Client: The target is a Toprim domain protein from Bacillales: MQKVIIVEGKTDQRRLEEVLAEPVTFLLTHGTLGEEELLRRLLPYEREDVYIFVDADEPGNRLRRLLGRWFPRAKHLYTRKIYREIAHTPLAYLARVLDEAHFAVREEWLLAWERKVNGKERGRRRRRGRNRHFDEEEGSEGRGT

The starting minibinder has 63 residues: MYYIELFKGFSRKAQQDKIFKIYDATGSKKLFLAVVREYLKSSPGDSIEFPVSKKDLEKIKKL

Structure prediction before any mutation:
């Protein structure tokens, strides 16, 4: 079973490929003239691990509903409405979406996400002085006492 | 009323190929969507008869 991502266009595919660390089959919906052509492109993959990742706009929403009707087992990935398009979505955000969906993601994007979260905390602490002298040991069961 | 049978005894790949050949031959959107819907519901051993018009049957026979 291979992973398949349905996107609207090649710019979306290229954006996601900047983040992904594993091979993924992309199916593009651009250039389809209707439901029949879409099914012709997608039916060979009906038993694969299919993900629907289309833009956060009204044409994208209609396409998502159509695809969901035909492929009810498909998984749905979302960008935020404020970004509208995958091509305009920050790579760090796409990395988080794909990581949460269990795709292998390039480590530089995961580190960027971690730095952003930590920078937010450090930014507040730097304004009030520096007090990051302790660390919280993740996964230590000795802490649970 | 005329009927065709598409799925029994065929692999999933062969079933898909027949569906596309029938659409290419007939140009019938209604028939194509109905067959795709039944294909997606079906298991490899299923036998499903599809109603077709005489016009569509004649085109299918030329495959």
């Amino acid at each position: 079973m291979q992973k398949v991502i349905i996107v609207e266009g090649k710019t979306d595919q290229r954006r996601l490929e900047e983040v992904l660390a594993e091979p993924v089959t992309f199916l593009l919906t651009h250039g389809t003239l209707g439901e029949e052509e879409l099914l012709r492109r997608l039916l060979p993959y009906e038993r694969e691990d299919v993900y629907i990742f289309v833009d956060a706009d009204e044409p994208g929403n209609r396409l998502r509903r159509l695809l969901g009707r035909w492929f009810p087992r498909a998984k749905h990935l979302y960008t935020r409405k404020i970004y509208r398009e995958i091509a305009h979505t920050p790579l760090a955000y796409l990395a988080r979406v794909l990581d949460e969906a269990h795709f292998a993601v390039r480590e530089e994007w995961l580190l960027a996400w971690e730095r952003k979260v930590n920078g937010k905390e450090r930014g507040r602490r730097r304004r009030r002085g520096r007090n990051r002298h302790f660390d919280e040991e993740e996964g230590s069961e000795g802490r649970g006492t | 009323m005329y009927y065709i049978e598409l799925f029994k005894g065929f692999s999933r790949k062969a079933q898909q190929d027949k569906i596309f050949k029938i659409y290419d031959a007939t140009g019938s959107k209604k028939l194509f969507l109905a067959v795709v819907r039944e294909y997606l519901k079906s298991s490899p051993g299923d036998s499903i008869e599809f109603p077709v018009s005489k016009k569509d049957l004649e085109k299918i026979k030329k495959l």

How does it sit?

Consultant: Every structure and outcome here is computed rather than measured. Two binder helices cover a hydrophobic patch formed by the target's Leu39, Leu43 and Trp70. The first contributes Phe20, and the second Phe32, Leu33, Val36, Tyr39 and Leu40. Around the patch, binder Arg12, Asp24 and Lys29 form salt bridges with target Glu46, Arg40 and Glu36, respectively.

Client: What does K29N do? Binder Lys29 lies against target Glu36 as well as pairing with its charge.

Consultant: It is predicted to destabilize the complex greatly, and no reliable pose emerges. Asparagine is shorter and neutral, so losing the salt bridge may be the cost here.

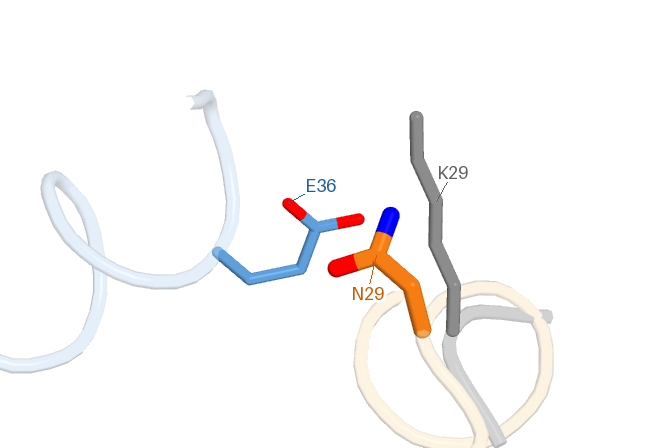
K29N overlaid on the earlier pose near target Glu36, with the old side chain gray, the new one orange and target residues blue. These views use one predicted model apiece and draw its polar contacts as dashes; some don't hold up in repeat predictions, and the text doesn't count them.

Client: And L33R+V36Y? Binder Leu33 touches target Glu35 and Trp70, while binder Val36 rests on all three patch residues.

Consultant: Predicted affinity falls sharply, leaving the binder's placement uncertain. Tyrosine may be too bulky for valine's space, but neither mutation is tested alone.

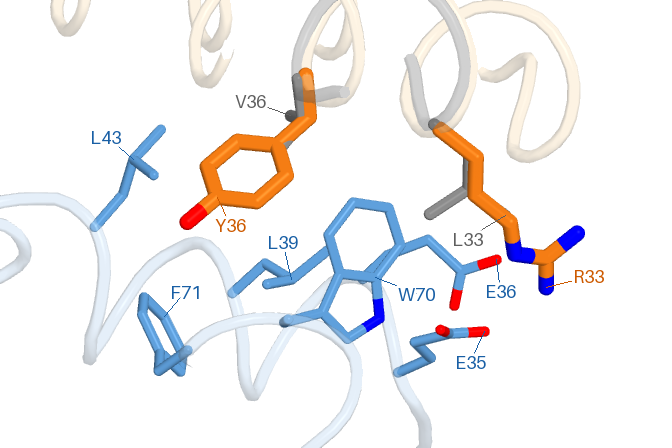
L33R+V36Y overlaid on the earlier pose, near target Glu35, Leu39, Leu43 and Trp70.

Client: What about R12H+K29R+S42T? Binder Arg12 pairs with target Glu46 near target Arg47, binder Lys29 pairs with target Glu36, and binder Ser42, in a loop, has no lasting contact.

Consultant: This candidate is computed to be unfavorable, with no dependable structure. Histidine, usually neutral, could forfeit the Glu46 salt bridge, though the other mutations may contribute.

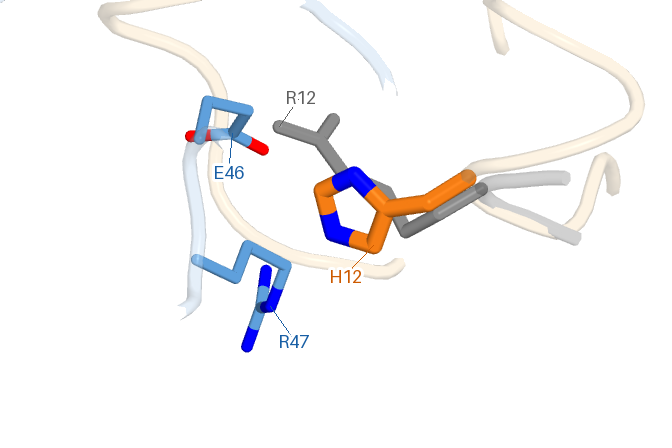
R12H beside target Glu46 and Arg47.

Client: How does L33K fare? It replaces the second-helix leucine touching target Glu35 and Trp70.

Consultant: Predicted affinity rises, and this becomes the best design so far. Binder Lys33 keeps both contacts and adds salt bridges to target Glu35 and Glu36, although binder Gln16 stops packing against target Leu43. Lysine probably suits this boundary because its hydrocarbon stem can lie on tryptophan while its charged tip reaches the acids.

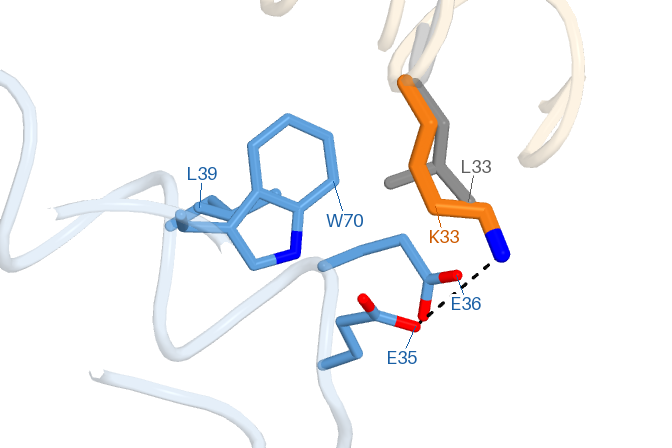
L33K among target Glu35, Glu36, Leu39 and Trp70.

Client: With L33K carried forward, what does K29N do? Binder Lys29 now touches target Glu36 without a salt bridge.

Consultant: It is predicted to destabilize the complex. Asn29 makes no consistent target contact, suggesting that lysine's reach or charge helps in this setting.

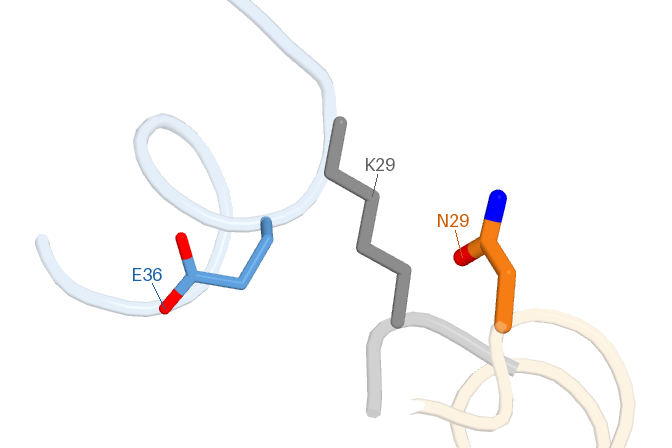
K29N near target Glu36.

Client: And K29A, replacing that same lysine against target Glu36?

Consultant: Predicted affinity falls. Binder Ala29 still touches Glu36, so contact alone seems insufficient. A positive charge near the target's acids may help even without a direct salt bridge.

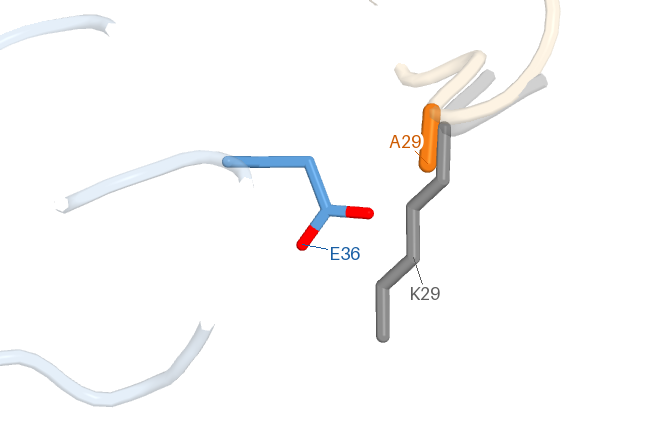
K29A near target Glu36.

Client: What happens with Y39E? Binder Tyr39 lies against target Leu43 and Glu46, hydrogen bonding to the latter.

Consultant: It is computed to be strongly unfavorable, and the binder finds no convincing position. Glutamate removes the ring and its hydroxyl donor, and probably puts a repelling charge beside Glu46.

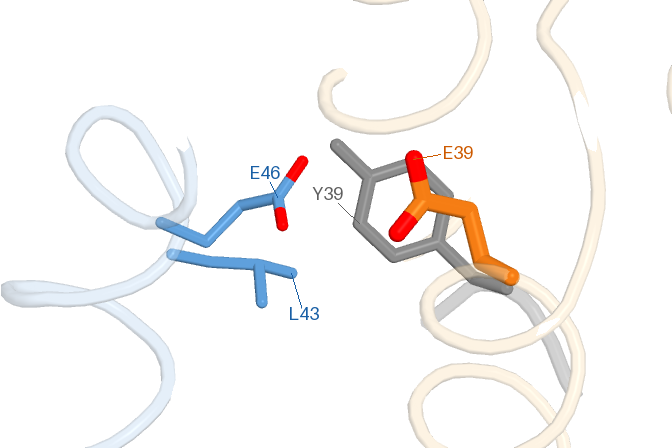
Y39E overlaid on the earlier pose beside target Leu43 and Glu46.

Client: Consider F32I+R37Q+L40D, all on the second helix. Binder Phe32 contacts target Glu36 and Leu39, binder Arg37 contacts target Trp70, and binder Leu40 contacts target Glu46 and Trp70.

Consultant: Predicted affinity falls steeply, with no trustworthy pose. Aspartate seems poorly suited between an acid and an aromatic ring, but its effect cannot be separated from the other two.

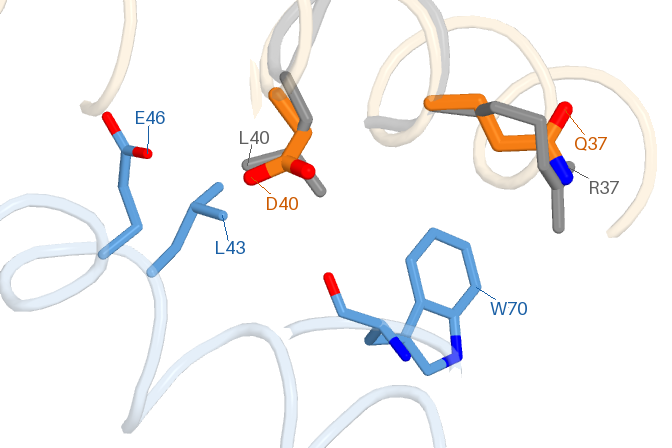
R37Q+L40D overlaid on the earlier pose near target Leu43, Glu46 and Trp70.

Client: And F20G+R37L+L40K? Binder Phe20 rests on target Arg40 and Leu43. Binder Arg37 and Leu40 both meet target Trp70, with Leu40 also reaching target Glu46.

Consultant: The combination is predicted to destabilize the complex severely, and its geometry is unresolved. Glycine removes a side chain and tends to loosen helices, while lysine may bury a charge. Any of the three mutations could contribute.

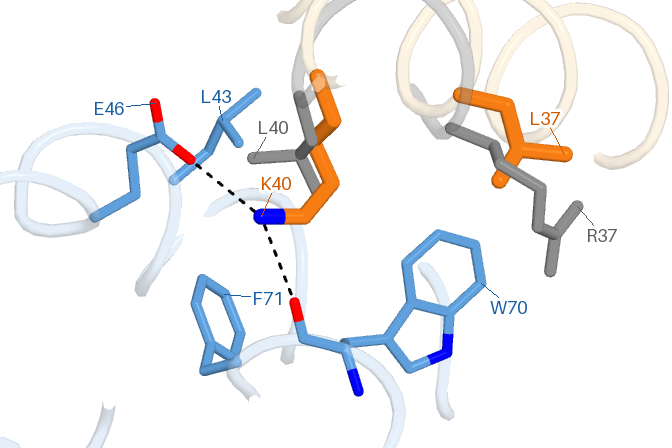
R37L+L40K near target Leu43, Glu46, Trp70 and Phe71.

Client: What does F20K do alone, replacing the ring on target Arg40 and Leu43?

Consultant: Predicted affinity falls a long way. Binder Lys20 touches Arg40 but loses Leu43. Binder Gln16, Phe32 and Leu40 gain contacts with target Leu43, Arg40 and Phe71, respectively, without compensating. Repulsion between the lysine and Arg40 is a plausible cause.

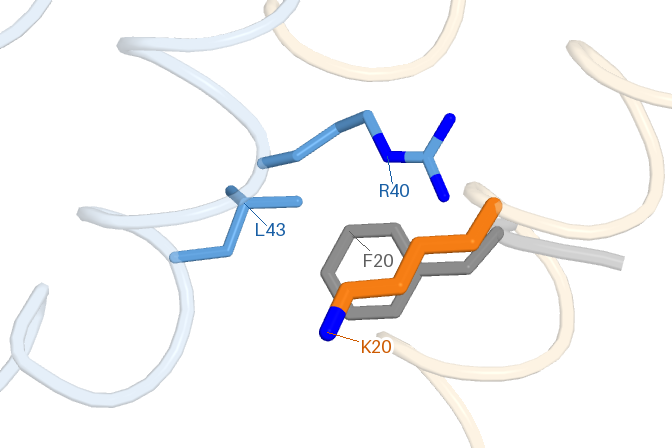
F20K beside target Arg40 and Leu43.

Client: How about L6D+F20N+K29N? Leu6, on the binder's first strand, has no stable target contact. Binder Phe20 meets target Arg40 and Leu43, and binder Lys29 meets target Glu36.

Consultant: Together they are predicted to stabilize the complex, so all three join L33K in the best design so far. Binder Asp6 has no regular contact, Asn20 only grazes target Arg40, and Asn29 touches target Glu36. Binder Phe32, Lys33 and Leu40 gain packing against target Arg40, Glu36 and Phe71, respectively. The interface may settle differently, but the contacts don't identify which mutation helps, and K29N alone is computed to be unfavorable in both earlier settings.

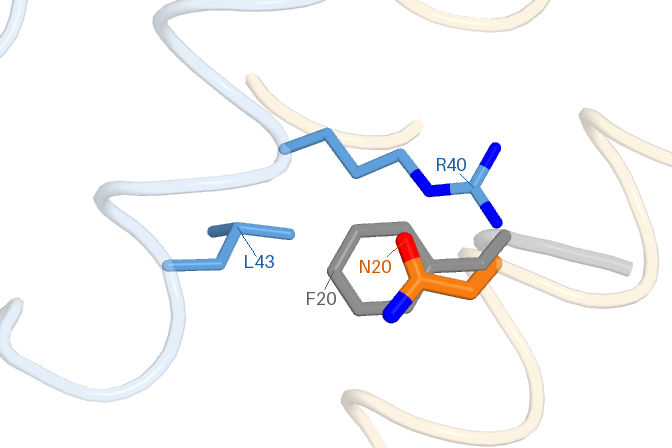
F20N beside target Arg40 and Leu43.

Client: From there, what does Y23N do? Tyr23, on the binder's first helix, leans on target Glu36.

Consultant: It is computed to be highly unfavorable, with no reliable arrangement of the partners. Asparagine probably cannot replace the ring's reach and broad packing surface.

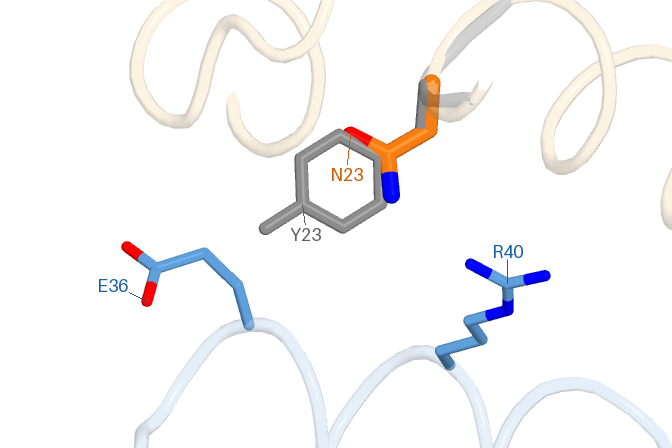
Y23N overlaid on the earlier pose near target Glu36 and Arg40.

Client: And M1Q+F10L? Binder Met1 and Phe10 are loop residues with no persistent target contact.

Consultant: Predicted affinity rises, and both are carried into the best design so far. Neither new residue engages the target consistently, and binder Leu40 loses its contact with target Phe71. The contacts don't explain this gain.

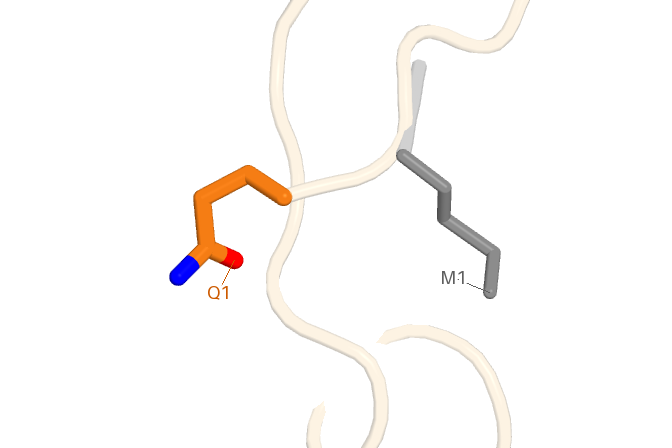
M1Q, with no target residue close enough to be drawn.

Client: What about N20K? Binder Asn20 now lies against target Arg40 and hydrogen bonds to it.

Consultant: It is predicted to destabilize the complex. Binder Lys20 merely brushes target Arg40 and Pro44, and binder Asp24 loses its salt bridge to Arg40. As with F20K, a positive charge appears unwelcome beside that arginine.

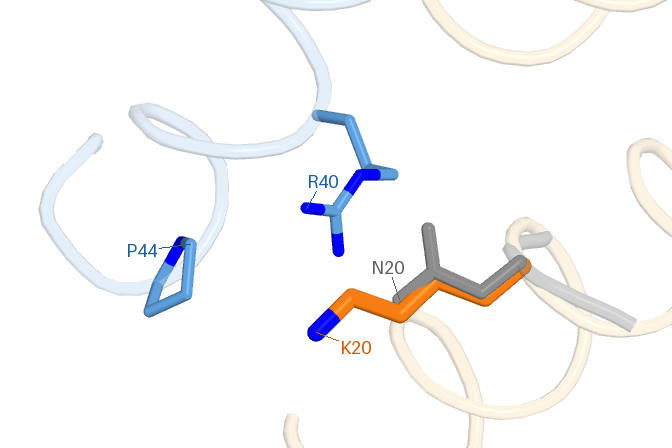
N20K near target Arg40 and Pro44.

Client: How does N29K+K33Y+A34D fare? Binder Asn29 touches target Glu36, binder Lys33 bridges to target Glu35 and Glu36 while resting on Trp70, and binder Ala34 has no regular contact.

Consultant: This candidate is computed to be unfavorable. Binder Lys29 touches Glu36. Binder Tyr33 keeps lysine's packing partners, adds target Leu39 and hydrogen bonds to Glu36, but the salt bridges disappear. Binder Asp34 makes no lasting contact, and binder Arg37 leaves Trp70. Lost charge pairing may outweigh the extra packing, although no mutation is isolated.

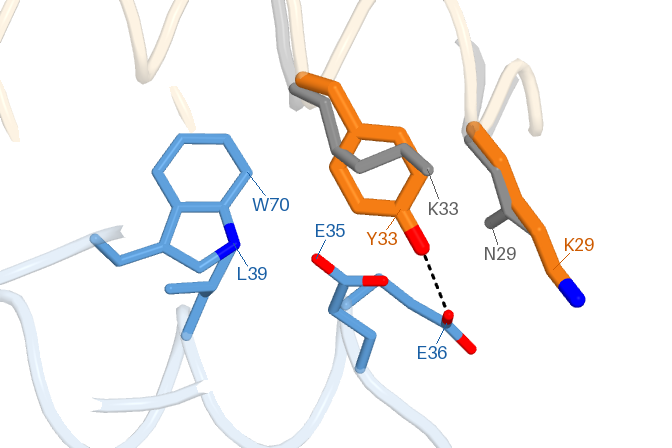
N29K+K33Y among target Glu35, Glu36, Leu39 and Trp70.

Client: And Y23D+K33N+S43Q? Binder Tyr23 meets target Glu36, binder Lys33 engages target Glu35, Glu36 and Trp70, and Ser43, in a binder loop, skims target Arg47.

Consultant: Predicted affinity falls sharply, and no pose is dependable. Adding an acid near Glu36 while removing lysine's charge probably spoils the electrostatic match. Y23N suggests that losing the ring could be damaging by itself.

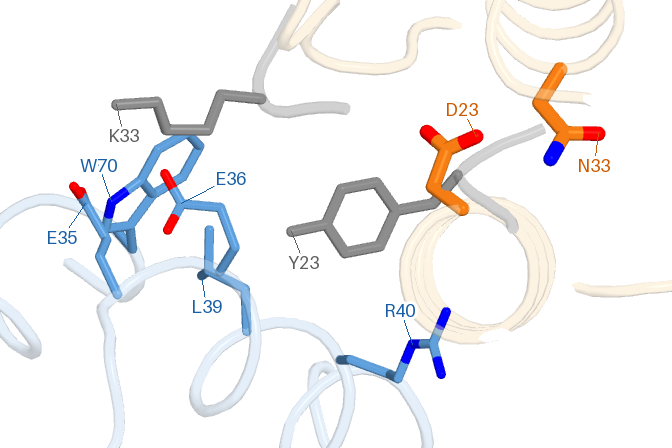
Y23D+K33N overlaid on the earlier pose near target Glu35, Glu36, Arg40 and Trp70.

Client: What does I19L+P44K do? Ile19, on the binder's first helix, sits against target Leu43, and Pro44, in a binder loop, lightly touches target Arg47.

Consultant: The pair is predicted to destabilize the complex greatly, leaving its structure uncertain. Leucine's different branching could disturb packing, or lysine could loosen the loop and repel Arg47. This candidate cannot distinguish those explanations.

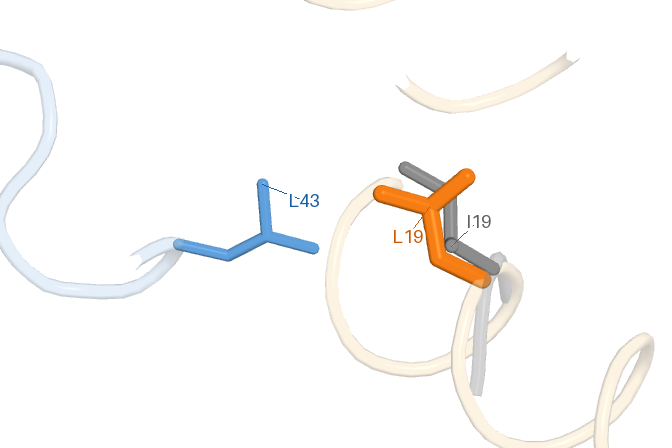
I19L overlaid on the earlier pose beside target Leu43.

Client: Which design is best overall?

Consultant: The one carrying M1Q+L6D+F10L+F20N+K29N+L33K. Its predicted affinity is far above the starting design's, and its interface is modelled with confidence.

Its sequence is: QYYIEDFKGLSRKAQQDKINKIYDATGSNKLFKAVVREYLKSSPGDSIEFPVSKKDLEKIKKL

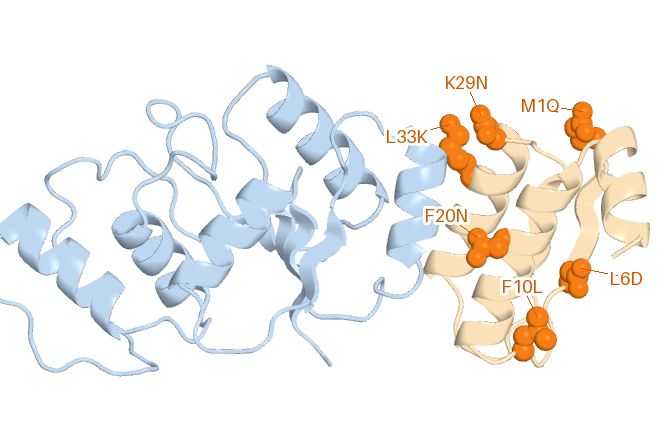
The whole final complex, with the target pale blue, the binder pale orange and side chains that differ from the start as orange spheres.

Client: What does this target want from a binder?

Consultant: The predictions favor a hydrophobic center with matched charges around it. Binder Ile19, Phe32, Val36, Tyr39 and Leu40 cover the target's Leu39, Leu43 and Trp70, supported by binder Gln16 and Arg37. Single mutations argue for keeping the binder's tyrosines at 23 and 39, and for lysine at 33, which can both pack on target Trp70 and pair with target Glu35 and Glu36.

At the rim, the favored design pairs binder Arg12 with target Glu46, and offers target Arg40 an acidic Asp24 and a neutral, hydrogen-bonding Asn20. Binder position 29 depends on context: lysine is preferred in single comparisons, yet asparagine belongs to the best combination.

The predictions disfavor lysine at binder position 20, glutamate at 39 and a short polar side chain at 23. More tentatively, because these come only in combinations, they disfavor bulk at 36, either charge at 40, and replacing Lys33 with a neutral residue.